A binder for this site on GldH, a gliding motility-associated lipoprotein from Phocaeicola coprophilus, faces mixed chemistry: aromatic and aliphatic side chains lie among charged groups and exposed backbone, and covering one kind of surface means accommodating the others. All structures and binding changes described here come from a computational model, not from experiment.

Target sequence: MLILLGSCRSDTAYHVYQSVAASGWGRQDTLVYELPASLSPGRYLVEIGLRNTSEYAYRDIWLALLSGQGVIPEDAVSSGRGSNLQADSCAFRADTLHLYLADQYGRWLHDGISGSLYQSEWPAVAVCLVDSVSDKPRTLRLVHLMKDTALRGISDVGLRFSIAPVRHQSGERQTAGS

Starting binder sequence: NLKDSEKPSPLEIAVRRLELSLDMFLESIEKSGGKMSKEEIKKQMKELMPQMEEVIELYKEELAQNQ

Structure prediction before any mutation:
């Protein structure tokens, strides 16, 4: 009974992990994520997942997430570019992301999922608007911005789109009056 | 044991973003199979101009800081 109530917080519409080469995730290795044509227009929370081994040498990672036509980060539309700026006039936009996998003492923030493999997920790294289906694929691209030519210790990178909750009727819950 | 990453500079980020945008543009031309008109190509090239301008301005800022 109560489990059904807890499961209605997000609605996953797309969730894909891609493997990177065991020799390392190259700086020029772009991960391309293609949204299905059946994905409905609307607002989506974009979440990033990483799987790493204990070989990963850093507490953190810098990433760039680039959206193409039909997928516009919500802040690009509302960036204050003035009323004459259209979302399609900024067809290519990258968000720079700084994410932590370990705490200040070097301990992985999440438990291992199998042996020496760890998985981190960062909900709501972006809110994106997905428009009507066009005759062109709707894609996102992810690259790392680390100095390493080949970044070792990352095994899989995931992207998840979930239907965003109603943004702002003050986040109103029935208990907002207490 | 674990290192802190070296933060990419604003210029490095802008150059990388432009690089990716150009790759996407060139890929769209190739995948169009000749369907993309010269006018559409020119339009998309003009949409890349703000990113090029950002790179130039960030480069100028770095030069000014080094003086």
């Amino acid at each position: 009974m109560l489990i059904l109530l807890g499961s209605c917080r997000s609605d996953t519409a797309y969730h894909v992990y891609q493997s990177v080469a065991a020799s390392g995730w190259g700086r020029q290795d772009t991960l391309v994520y293609e949204l299905p044509a059946s994905l409905s227009p609307g607002r989506y929370l974009v979440e990033i997942g990483l799987r790493n081994t204990s070989e990963y040498a850093y507490r953190d990672i810098w990433l760039a997430l680039l959206s193409g036509q039909g997928v516009i980060p919500e802040d690009a539309v509302s960036s204050g570019r003035g009323s004459n700026l259209q979302a399609d006039s900024c067809a290519f936009r990258a968000d720079t992301l700084h994410l932590y996998l370990a705490d200040q003492y070097g301990r992985w923030l999440h438990d291992g999922i199998s042996g020496s493999l760890y998985q981190s997920e960062w909900p709501a790294v972006a809110v994106c608007l997905v428009d009507s289906v066009s005759d062109k694929p709707r894609t996102l691209r992810l690259v790392h911005l680390m100095k390493d030519t080949a970044l070792r210790g990352i095994s899989d990178v995931g992207l998840r789109f979930s239907i965003a909750p109603v943004r702002h009727q003050s986040g109103e819950r029935q208990t907002a009056g207490s | 044991n674990l290192k802190d990453s070296e933060k990419p500079s604003p210029l490095e980020i802008a150059v990388r973003r432009l690089e990716l945008s150009l790759d996407m543009f060139l890929e769209s031309i190739e995948k169009s199979g000749g369907k993309m008109s010269k006018e559409e190509i020119k339009k998309q090239m003009k949409e890349l101009m703000p990113q090029m301008e950002e790179v130039i301005e960030l480069y100028k800022e770095e030069l000014a800081q080094n003086q």

The 67-residue binder lays its N-terminal loop along the target's Ala57 to Trp62, and its first helix across the target's Leu66, Phe92 and Val143. The starting design is the first baseline, and each trial edits the best design so far.

What does K3A+E6K+K7Y do to the binder's loop? It scores far below the baseline. Ala3 keeps its backbone hydrogen bonds but stops packing on the target's Ala57 and Tyr58, while Tyr7 keeps the target's Trp62 and adds His98. Lys6 loses contact with the target's Lys147, plausibly through repulsion, though no edit is isolated.

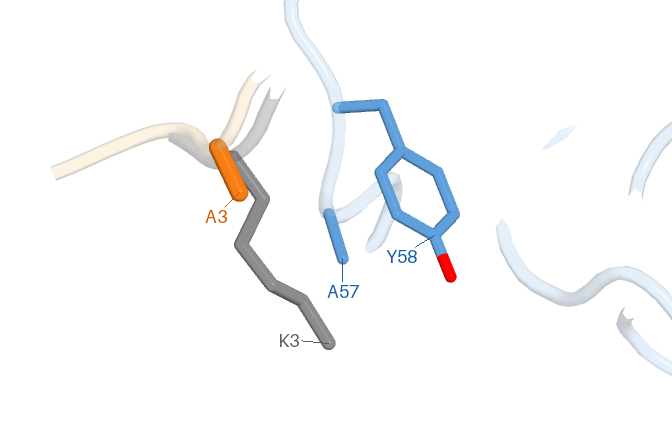
K3A beside the target's Ala57 and Tyr58, with the old side chain gray, the new one orange and target residues blue. Only one of the repeated predictions is pictured each time, with dashes for its possible hydrogen bonds; the text follows the consensus of the predictions, so the two can differ.

How does K3L+E27F+L48Y fare? It comes out behind in the prediction. Leu3 still packs on the target's Tyr58, but neither new aromatic residue finds a steady contact. Phe27 gives up the salt bridge to the target's Arg141, a likely cost.

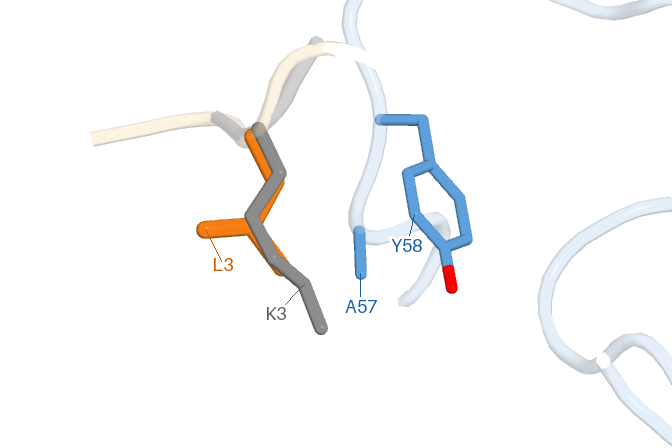
K3L with the target's Ala57 and Tyr58.

What about L48W alone, in the second helix? It scores about level with the baseline. Leu48 only grazes the target's Phe92, and tryptophan makes no lasting contact, so little is lost or gained.

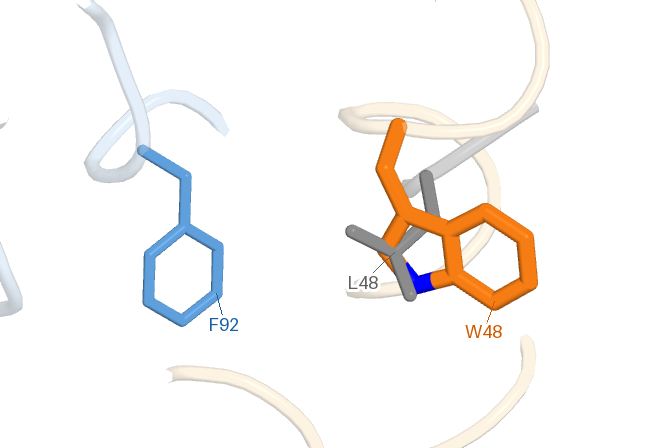
L48W with the target's Phe92.

How does the loop respond to L2D+D4G? The pair scores below the baseline. Leu2 nestles against the target's Ala57, Tyr58, Arg59, Gly106 and Trp108, whereas aspartate hardly reaches this patch. Gly4 drops the salt bridge to the target's Arg59. New hydrogen bonds from the binder's Asn1 apparently cannot compensate.

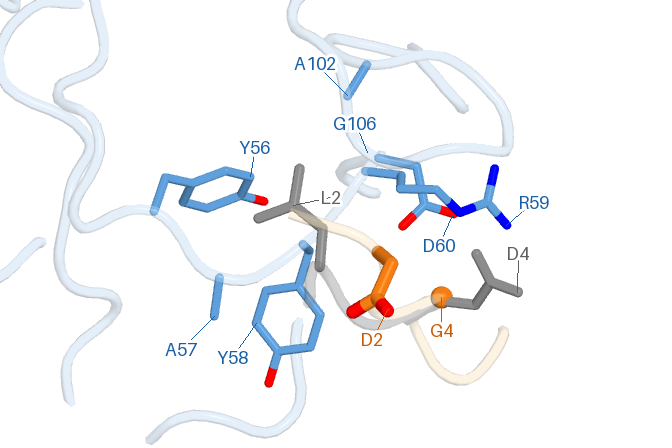
L2D+D4G near the target's Ala57, Tyr58, Arg59 and Asp60.

Where does S5G+M24L land? It roughly ties in the prediction. Gly5 loses serine's side-chain hydrogen bonds to the target's Asp60 and Trp62 but keeps the backbone bond to Asp60. Leu24 retains the target's Phe92 and Arg141 while leaving Leu66, Ser67 and Gly68. The lost contacts seem dispensable.

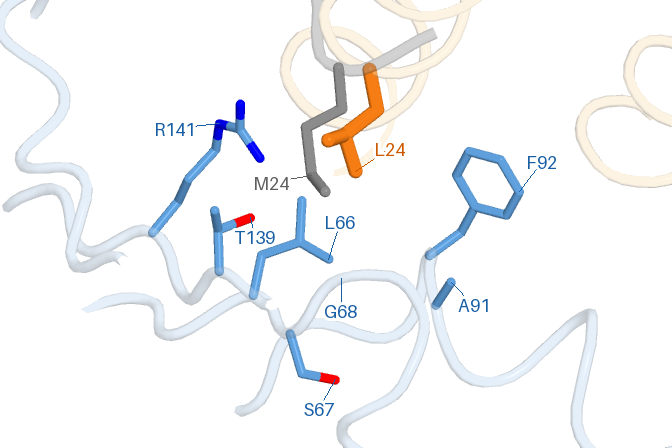
M24L among the target's Leu66, Phe92 and Arg141.

Does K3R+E19D change anything? The prediction stays about even. Arg3 adds a hydrogen bond to the target's Tyr58, and Asp19 just brushes the target's Gln28. Every side chain tried at position 3 preserves the backbone pairing with the target's Ala57 and Arg59.

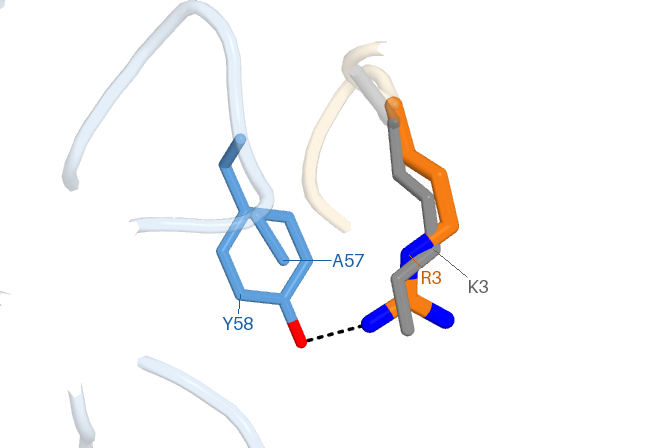
K3R with the target's Ala57 and Tyr58.

What happens with R17H in the first helix? It scores above the baseline and is carried forward. Arginine packs only on the target's Ala94; histidine also packs on Asp95 and hydrogen-bonds to Thr96. A compact ring with polar nitrogens appears to suit this partly polar strand.

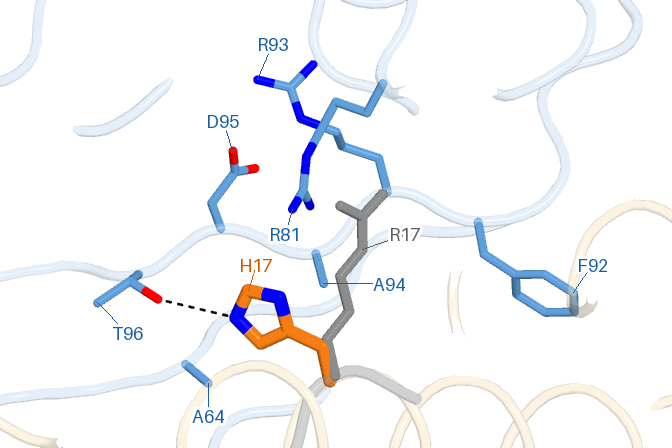
R17H beside the target's Ala94, Asp95 and Thr96.

What follows from E54W in the second helix? It scores much the same as the new baseline. Neither glutamate nor tryptophan touches the target steadily, so the extra surface seems to go unused.

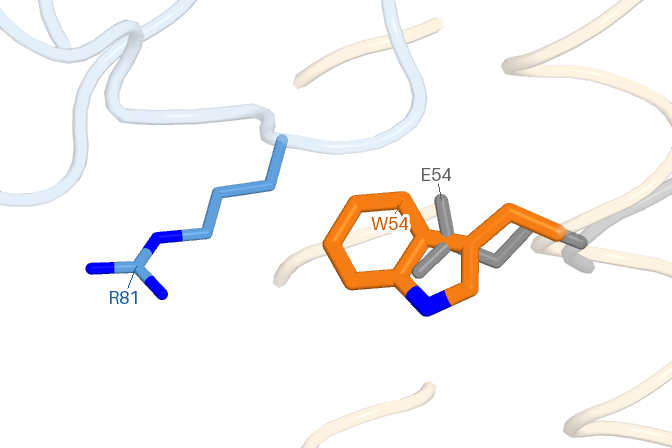
E54W with the target's Arg81.

How does the first helix take R16K+M24A? The pair comes out ahead in the prediction and becomes the baseline. Lys16 keeps the hydrogen bond to the backbone of the target's Arg27, sheds arginine's close approach to that like charge, and packs on Val143 as well as Leu145. Ala24 still meets the target's Phe92 and Arg141, and the binder's Leu20 gains the target's Thr30 and Ala64. Smaller side chains may let the helix settle, but the credit cannot be divided.

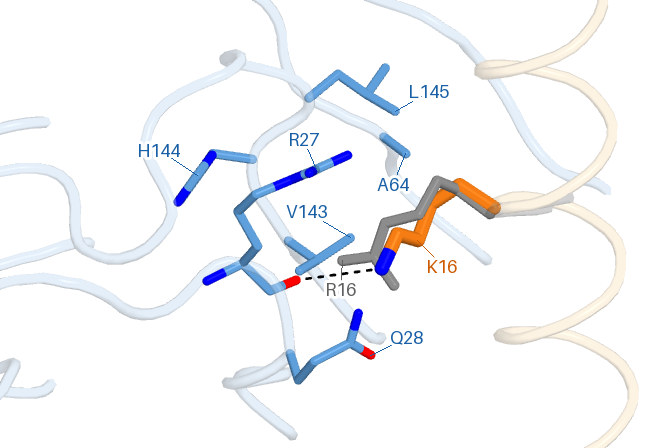
R16K among the target's Arg27, Val143 and Leu145.

Does K31R, further along that helix, matter? It scores on a par with the baseline. Either base forms a salt bridge with the target's Glu34. Arginine adds packing on the target's Pro137, while the binder's Glu6 loses a salt bridge to the target's Lys147.

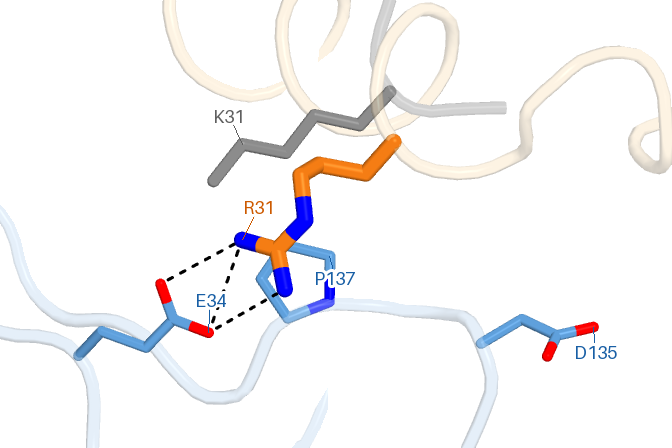
K31R with the target's Glu34 and Pro137.

What comes of L2H+E19F? It falls behind in the prediction. His2 keeps most of leucine's contacts, trading packing on the target's Ala57 for a hydrogen bond to the Tyr56 backbone. Phe19 only skims the target's Gln28 and Thr30. Both polar replacements for Leu2 appear in lower-scoring designs, suggesting a hydrophobic preference, though neither is tested alone.

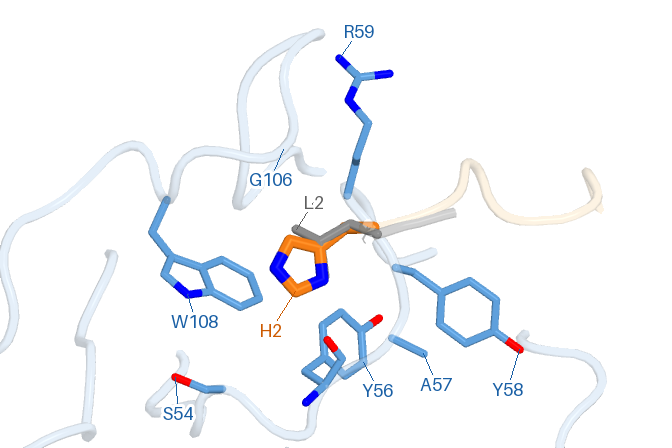
L2H near the target's Tyr56, Ala57, Tyr58 and Trp108.

What is the effect of D4E+S5E+A24R? It scores far below the baseline. Glu4 keeps the salt bridge to the target's Arg59, and both glutamates add contacts, but Glu4 sits near the target's acidic Asp60 and Arg24 near its basic Arg141. The binder's Lys3, Glu6 and Pro8 each lose packing. Repulsion and crowding may outweigh the additions.

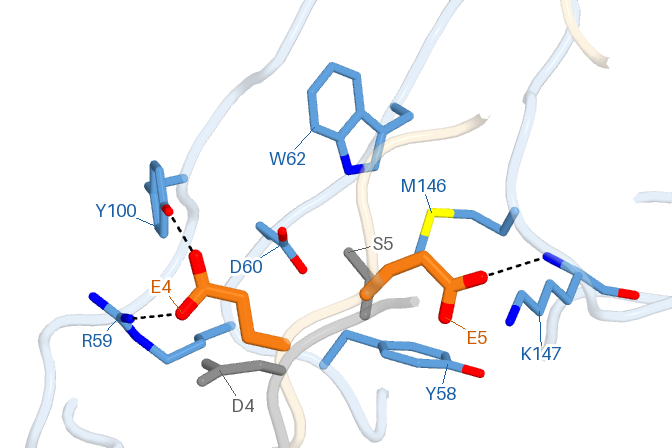
D4E+S5E among the target's Arg59, Asp60, Trp62 and Lys147.

How does S5A+K43R+Q51M compare? It comes out ahead in the prediction, and all three edits are kept. Ala5 gives up serine's side-chain hydrogen bonds but retains the backbone bond to the target's Asp60 and packing on Met146. Arg43 hydrogen-bonds to the backbone of the target's Asp88, which lysine scarcely reaches; Met51 makes no steady contact. The binder's Phe25 and Gln44 also gain the target's Phe92 and Ala91, respectively. Broader contact with this region may explain the shared gain.

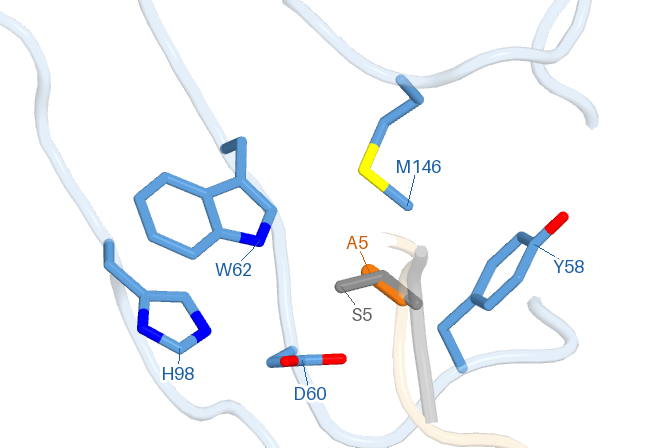
S5A beside the target's Asp60, Trp62 and Met146.

What does E6Q do? It scores about even with the baseline. Glutamine gives up glutamate's salt bridge and packing with the target's Lys147, so that pairing appears optional. This leaves room for the earlier lysine at position 6 to be harmful through its positive charge.

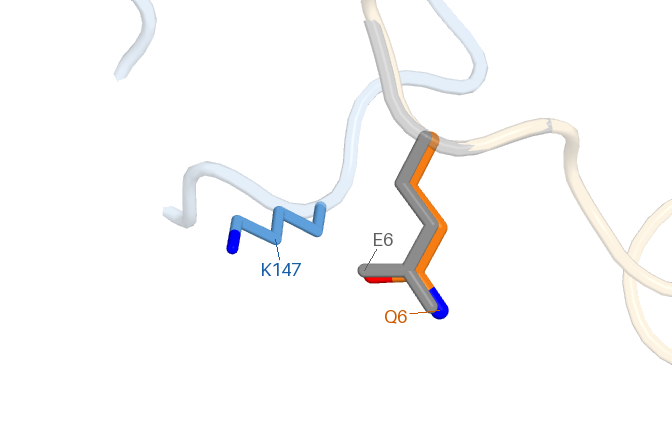
E6Q with the target's Lys147.

Where does H17M+E27D+E47I leave the design? It comes out behind in the prediction. Met17 still packs but loses the hydrogen bond to the target's Thr96, and Ile47 loses glutamate's hydrogen bonds to the backbone of the target's Ala91 and Phe92. Asp27 keeps its salt bridge to the target's Arg141. The missing hydrogen bonds are plausible causes.

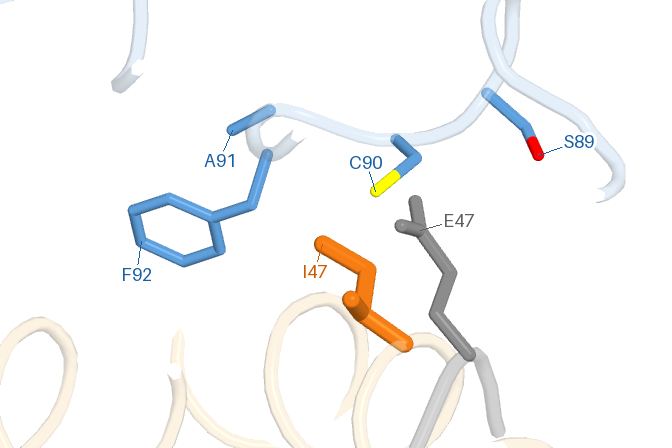
E47I beside the target's Cys90, Ala91 and Phe92.

The best design overall carries S5A+R16K+R17H+M24A+K43R+Q51M. It scores far above the start, with a confidently predicted interface.

Final binder sequence: NLKDAEKPSPLEIAVKHLELSLDAFLESIEKSGGKMSKEEIKRQMKELMPMMEEVIELYKEELAQNQ

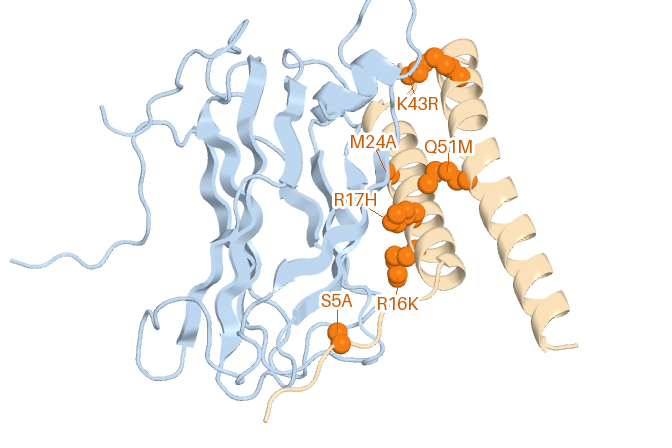
The final complex, with the target pale blue, the binder pale orange and side chains that differ from the start as orange spheres.

In the binder's loop, the predictions favor hydrophobic Leu2 against the target's Tyr58 and Trp108, backbone pairing at position 3, Asp4 facing the target's Arg59, and a small residue at position 5.

In the first helix, they favor histidine at 17 reaching the target's Thr96, the clearest single gain, and Lys16 together with a small, uncharged residue at 24. Leu20, never varied, covers the target's Leu66 and Val143, while Glu27 and Lys31 pair with the target's Arg141 and Glu34. In the second helix, the favored design has Arg43 and Glu47 hydrogen-bonding to target backbone at Asp88, Ala91 and Phe92.

On the evidence of combined edits, the predictions discourage polar residues at 2, longer acids at 4 and 5, and positive charges at 6 or 24, near the target's Lys147 and Arg141. Large aromatic side chains that miss the target bring no predicted benefit.